Engineer: A tryptophan, grouped with a tyrosine and two phenylalanines, marks this site on very short patch repair endonuclease, a DNA repair enzyme.

The target sequence is: MDNLTPEQRRKNMQAIKSTGTKDEVRLAKALWNLGYRYRKNNKKIFGKPDLTFANYKIAIFIDSEFFHGKNWEAQQLRIKSNREYWIPKIERNMKRDAEVNEYLVSKNWKVLRFWSKEIQKELESCIEKIKEEIEISK

The starting minibinder is: DEKEEAFRILIEVRNKLMEFKEKHPDEFREIASEYEGGDADAFEESLEALGKFKPEDLSEEEIDRLEERYMMAFLDMEEVIEKQQ

The predicted pose of the binder on its target:
Amino acid sequence: MDNLTPEQRRKNMQAIKSTGTKDEVRLAKALWNLGYRYRKNNKKIFGKPDLTFANYKIAIFIDSEFFHGKNWEAQQLRIKSNREYWIPKIERNMKRDAEVNEYLVSKNWKVLRFWSKEIQKELESCIEKIKEEIEISK
Amino acid sequence: DEKEEAFRILIEVRNKLMEFKEKHPDEFREIASEYEGGDADAFEESLEALGKFKPEDLSEEEIDRLEERYMMAFLDMEEVIEKQQ
Repeated sequence: MDNLTPEQRRKNMQAIKSTGTKDEVRLAKALWNLGYRYRKNNKKIFGKPDLTFANYKIAIFIDSEFFHGKNWEAQQLRIKSNREYWIPKIERNMKRDAEVNEYLVSKNWKVLRFWSKEIQKELESCIEKIKEEIEISK
Repeated sequence: DEKEEAFRILIEVRNKLMEFKEKHPDEFREIASEYEGGDADAFEESLEALGKFKPEDLSEEEIDRLEERYMMAFLDMEEVIEKQQ
């Protein structure tokens, strides 16, 4: 139970809702500034890609390292508590990622997956990979 | 209920982050500054605000996003402390 004022509750909700959106925004803005046009968060495509280029059938996912199991053998050893919750959850995400990739490829989509830290630290390299796939699809 | 379990886990991770902040305030600020576009105050505000919430205040998607964020941050903080040893 809390005794927050309506204003305090609104501010708390805003803080919660803004969490975790920065990598997608950064990539999308950079591509837009280079003249590329795309759809964000396309819910009509299986897997809900973060960005899609429909004319080229390119689907882009930005994966957080923890939730998508980067270096999974080593990473799961770092999980010290609630392993019976986390390990199945992350393994299900990895399986779903593979199913999404397989499905989209079967429908002639090109699938690009970038780690969040790649977007943060190597954005230009990520953009060059996207540009290369666009040129190939023309 | 799966939503209530996820929320319980989220609160446990949040509480571990608050404990880390108490014990290692400088390291907490350094790690927090890697989140929310470098706005460590925003990261801290969201962490503190979460303590006032109940499961029904959040959707399953919101809980998942917060779990992801906070668990990544917690592992980063554990790594920093392990390297100091």

How do they meet?

Analyst: All structures and binding effects here, however believable, are computed rather than measured. Binder helices 1 and 4 meet the target's aromatic group of F66, F67, Y85 and W86. Helix 3, the following loop and part of helix 4 cover the target's N12 to G20. Each mutant is compared with the template, the best design so far.

Engineer: What does K52R do in binder helix 3?

Analyst: It is predicted to leave binding about the same. Arginine keeps lysine's positive charge and its contact with target L4, and adds a hydrogen bond to target N12, without evident benefit.

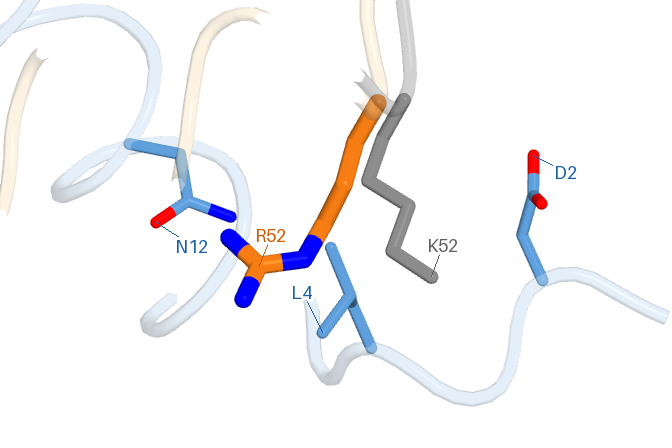
K52R beside target D2, L4 and N12, with the old side chain gray, the new one orange and target residues blue. Each close-up shows one of several predicted models, with close polar atoms joined by dashes; only those that persist from model to model count as bonds in the text.

Engineer: And F53L and K54S in the loop, with E67Q in helix 4?

Analyst: Predicted binding holds steady. Leucine still touches target M13 and I16, though not N12, and K54 had little contact to lose. Glutamine retains the hydrogen bond to target Y85 but gives up the salt bridge to target K89, suggesting that this bridge is dispensable.

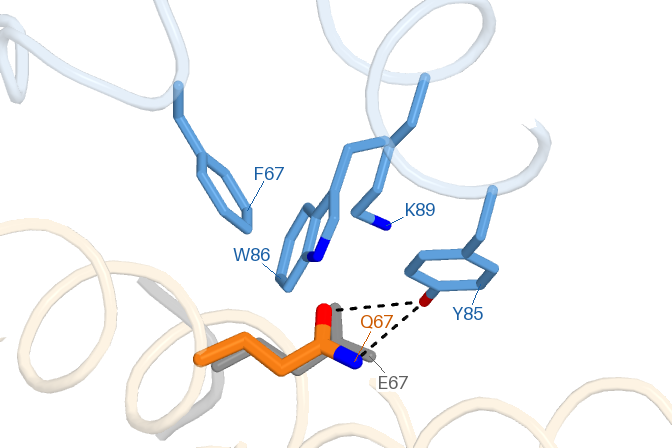
E67Q with target F67, Y85, W86 and K89.

Engineer: What about E36R in helix 2, with R65D and E79A in helix 4?

Analyst: No real change in binding is predicted. Position 36 trades target T19 and a salt bridge with K22 for contact with G20, which position 65 leaves. Alanine drops the bridge to target R78. These charge pairs may be worth little because water competes for them.

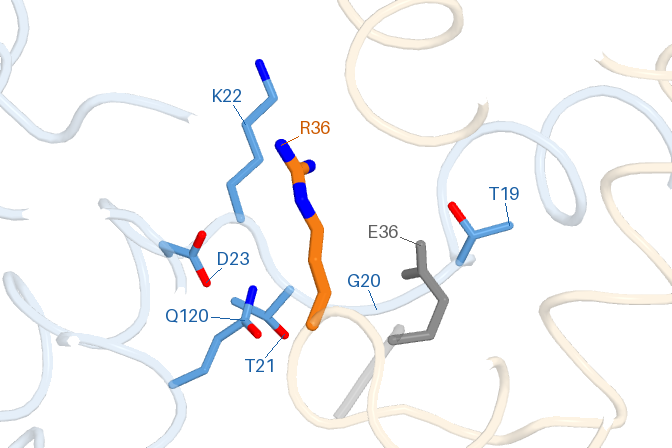
E36R near target T19, G20 and K22, with the old binder laid onto the new pose.

Engineer: How does A49K in helix 3 fare with E67W and E78D in helix 4?

Analyst: That mutant is predicted to diminish binding sharply. Position 49 still touches target N12, and 78 remains marginal. Tryptophan at 67 meets target F67 and W86 but loses Y85 and K89. Its bulk may fit poorly, though the substitutions are not separated.

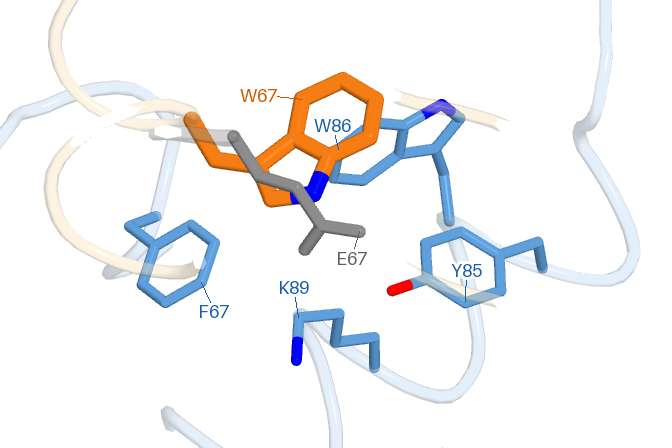
E67W among target F67, Y85, W86 and K89.

Engineer: What happens with M71R in helix 4?

Analyst: Alone, it is predicted to diminish binding greatly. Arginine touches target F66 and W86 just as methionine does, but probably pays for bringing a charge into that nonpolar space. The salt bridge from binder E67 to target K89 also disappears.

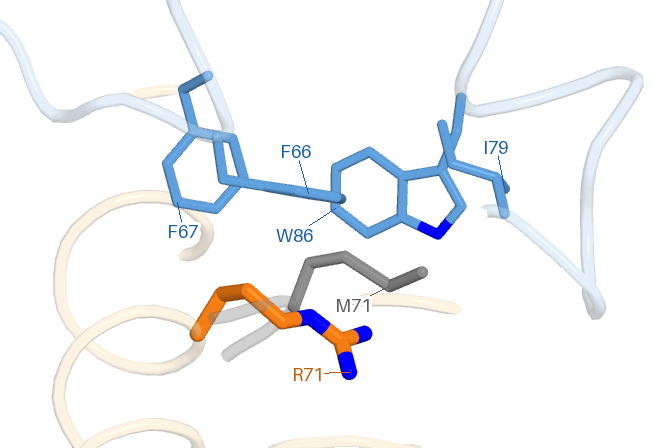
M71R with target F66, F67, I79 and W86.

Engineer: And I9R in helix 1, with L66F and E67S in helix 4?

Analyst: Binding is predicted to stay level. Arginine keeps isoleucine's contacts with target N82, Y85 and W86, while phenylalanine keeps target I16 but not T19. Serine loses target Y85 and K89, so even the hydrogen bond to Y85 appears optional in this combination.

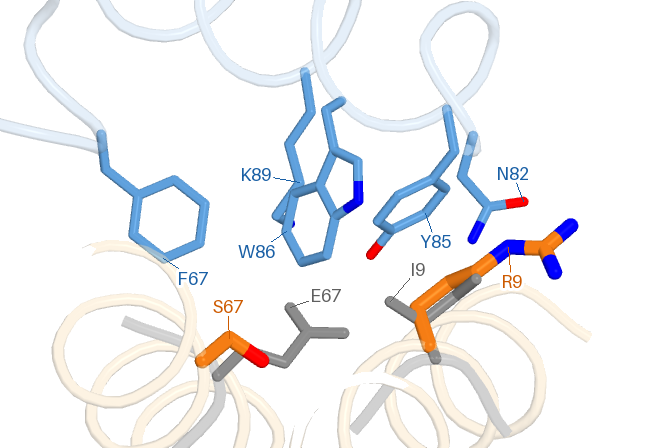
I9R and E67S near target F67, N82, Y85, W86 and K89.

Engineer: What follows from E67R, L75Q and D76E, all in helix 4?

Analyst: Together they are predicted to diminish binding severely. Arginine puts a positive charge beside target K89, and binder D64 loses its bridge to that lysine. Glutamine replaces a nonpolar side chain against target F66 and loses R78, though it hydrogen-bonds to target Q75. Repulsion and poorer packing may both outweigh the new bridge from E76 to target K117.

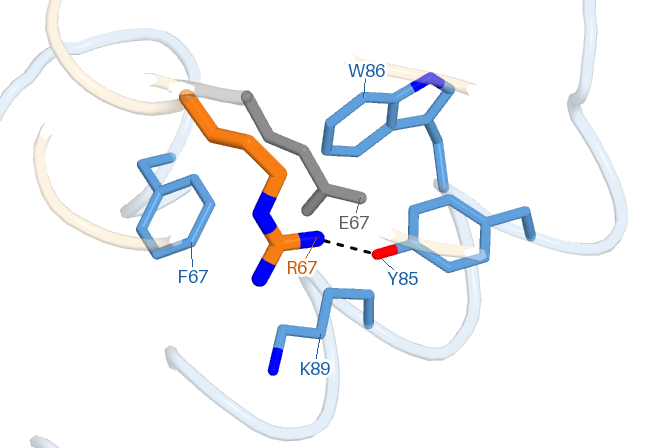
E67R beside target F67, Y85, W86 and K89.

Engineer: How about E36G, K52R and E68D, in helices 2, 3 and 4?

Analyst: They are predicted to boost binding, and this mutant becomes the template. Glycine gives up target T19 and the K22 salt bridge, while arginine swaps target L4 for a hydrogen bond to N12. The shorter aspartate keeps the hydrogen bond to target S64 and contact with F67. Elsewhere, binder E34 and Y35 reach target K117, and binder D76 pairs with target R78. The binder may settle differently, but no single substitution can be credited, and K52R alone was neutral.

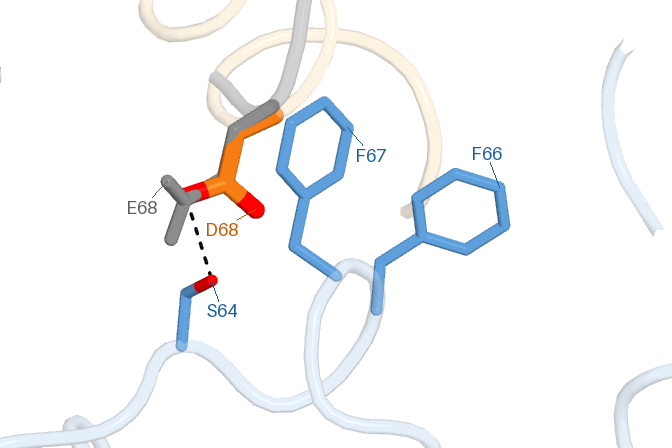
E68D with target S64, F66 and F67.

Engineer: What does E62G do in helix 4?

Analyst: The prediction is for essentially unchanged binding. Glycine removes the salt bridge to target K17 and puts nothing in its place, so that pair seems to contribute little.

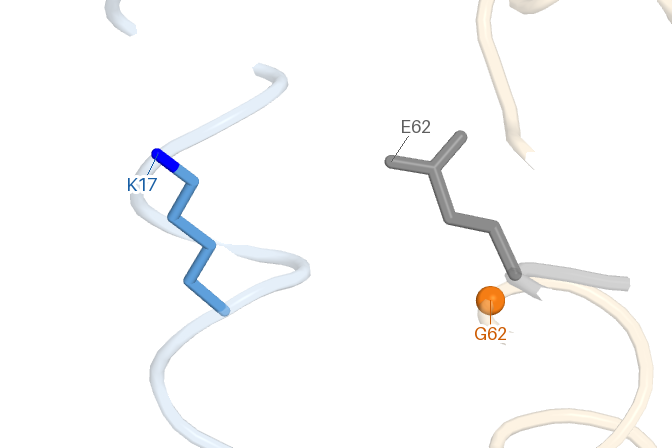
E62G near target K17.

Engineer: And E67I, M71L and M72T along the same helix?

Analyst: These are predicted to diminish binding by a wide margin. Isoleucine loses target Y85 and K89, leucine still meets target F66 and W86, and threonine only grazes F66, which methionine lay against. Branched side chains may fit this aromatic surface less well than flexible ones, though their separate costs are unknown.

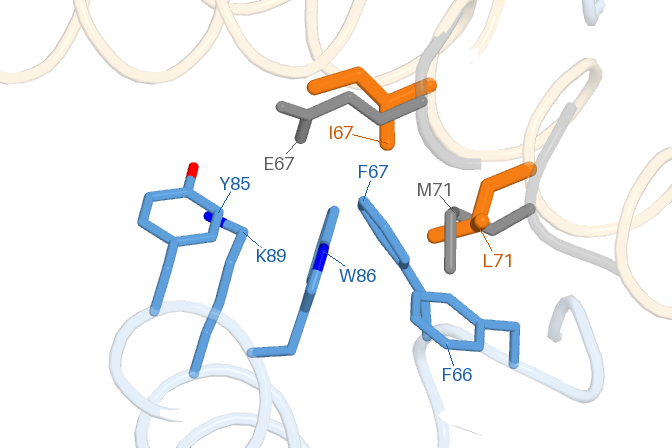
E67I and M71L among target F66, F67, Y85, W86 and K89.

Engineer: What about I9R by itself?

Analyst: It is predicted to make little difference to binding. The contacts with target N82, Y85 and W86 persist, and a hydrogen bond to N82 appears. Arginine's hydrocarbon stem can presumably stand in for isoleucine here while its charged tip finds polar surroundings.

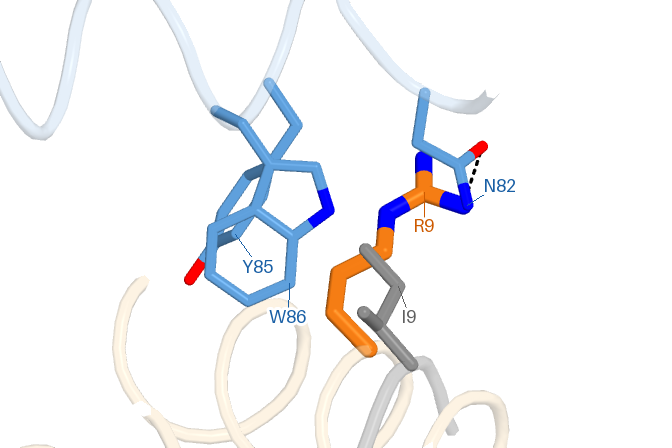
I9R with target N82, Y85 and W86.

Engineer: How do E12R, Y35Q and A49W fare, in helices 1, 2 and 3?

Analyst: Predicted binding scarcely moves. The hydrogen bond from 12 to target N82 goes, and contact from 35 to target K117 fades. Tryptophan reaches beyond target N12 to L4 and R9, so there is room at 49, although gains and losses could be cancelling.

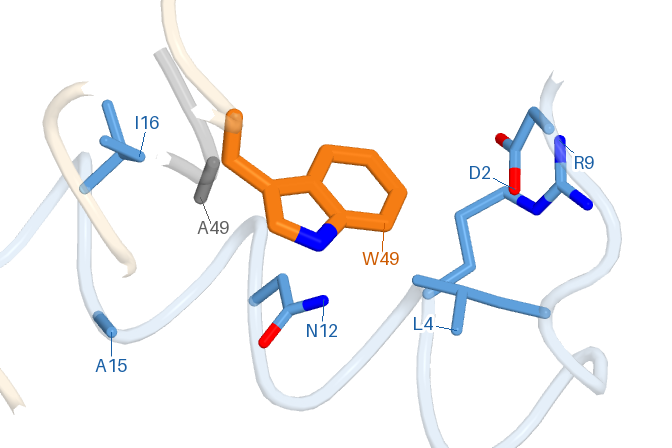
A49W near target L4, R9, N12, A15 and I16.

Engineer: And R8K in helix 1, with A49S and E62I?

Analyst: That mutant is predicted to bind much like the template. Neither residue at 8 holds a contact with the target. Serine adds a hydrogen bond to target N12 and touches I16, while isoleucine rests against target K17 in place of the salt bridge. Positions 49 and 62 both look permissive.

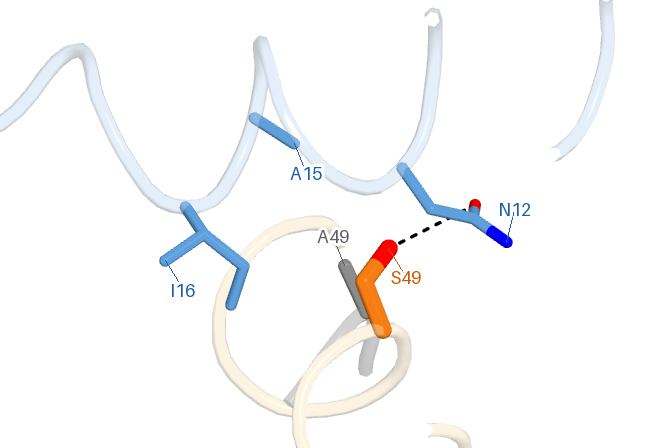
A49S with target N12, A15 and I16.

Engineer: What comes of E45R in helix 3, with D64N and E78M in helix 4?

Analyst: They are predicted to leave binding roughly where it is. Positions 45 and 78 go from glancing contact to none that lasts. Asparagine stays against target F67 and turns the K89 salt bridge into a hydrogen bond, so a neutral polar partner may suffice.

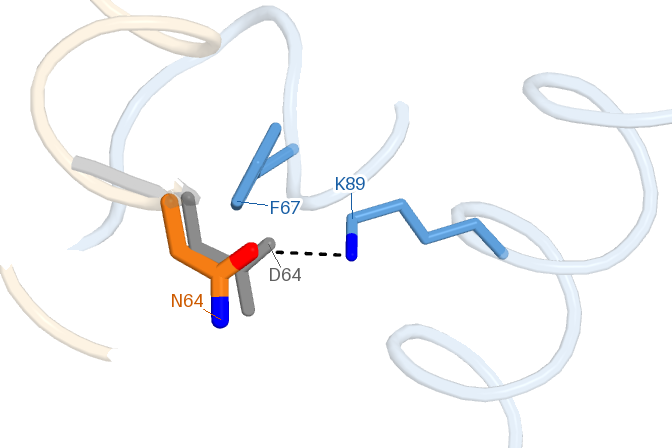
D64N beside target F67 and K89.

Engineer: How about I9M and E12L in helix 1, with M72H in helix 4?

Analyst: This set is predicted to diminish binding. Methionine keeps the contacts at 9, and leucine loses the hydrogen bond to target N82. Histidine touches target E65 and F66 and bonds to the F66 backbone. Since the N82 bond was lost earlier without evident harm, the more polar residue at 72 is a suspect, but the contacts do not settle it.

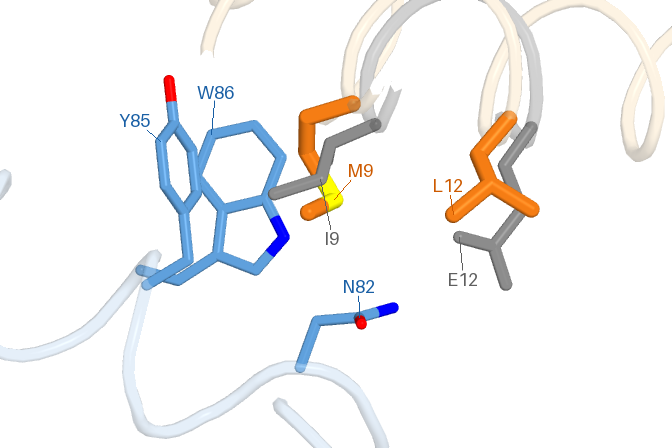
I9M and E12L near target N82, Y85 and W86.

Engineer: What does R69F do in helix 4?

Analyst: It is predicted to boost binding, and is carried into the template. Arginine touches target T19, whereas phenylalanine covers both T19 and G20. Glycine leaves the backbone exposed, which plausibly suits a flat ring, and removing a positive charge may help near the target's lysines. Binder D57 and L58 also gain contact with target M13 and K17 respectively, and binder R65 bonds to the K17 backbone.

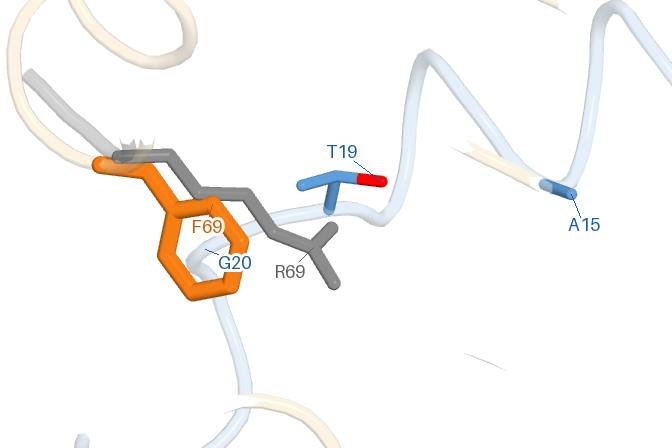
R69F with target A15, T19 and G20.

Engineer: Which design comes out best overall?

Analyst: The one carrying E36G, K52R, E68D and R69F. It is predicted to bind far better than the start, with a confidently modelled interface.

Its sequence is: DEKEEAFRILIEVRNKLMEFKEKHPDEFREIASEYGGGDADAFEESLEALGRFKPEDLSEEEIDRLEDFYMMAFLDMEEVIEKQQ

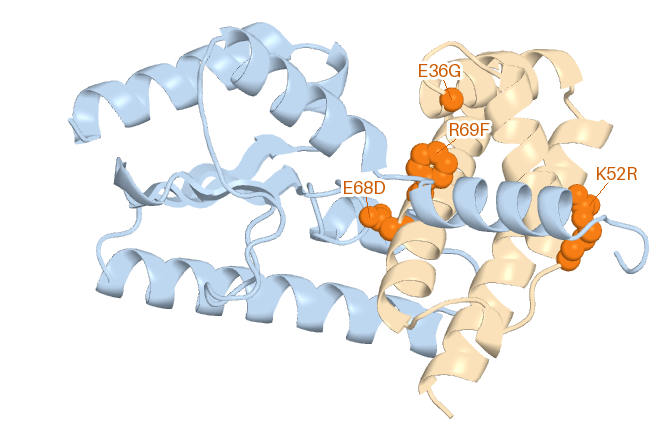
The final complex, with the target pale blue, the binder pale orange and side chains that differ from the start as orange spheres.

Engineer: So what does this target want from a binder?

Analyst: The predictions favor a helix 4 that brings nonpolar side chains to two surfaces: M71, M72 and L75 against target F66, with M71 also meeting W86, and F69 over target T19 and G20. Single substitutions support 69 and 71, while the case for 72 and 75 rests on combinations. Binder L50, F53 and L66 cover target I16, and position 9 accepts isoleucine or arginine against target Y85 and W86.

Beside the aromatic group, the predictions favor polar residues: aspartate or asparagine at 64, glutamate, glutamine or serine at 67, and an acid at 68 bonding to target S64. Outlying salt bridges, such as the one from 62, appear expendable. Avoid arginine at 71, and be wary of tryptophan, arginine or isoleucine at 67 and polar replacements at 72 or 75, which occur only in mutants predicted to bind more weakly.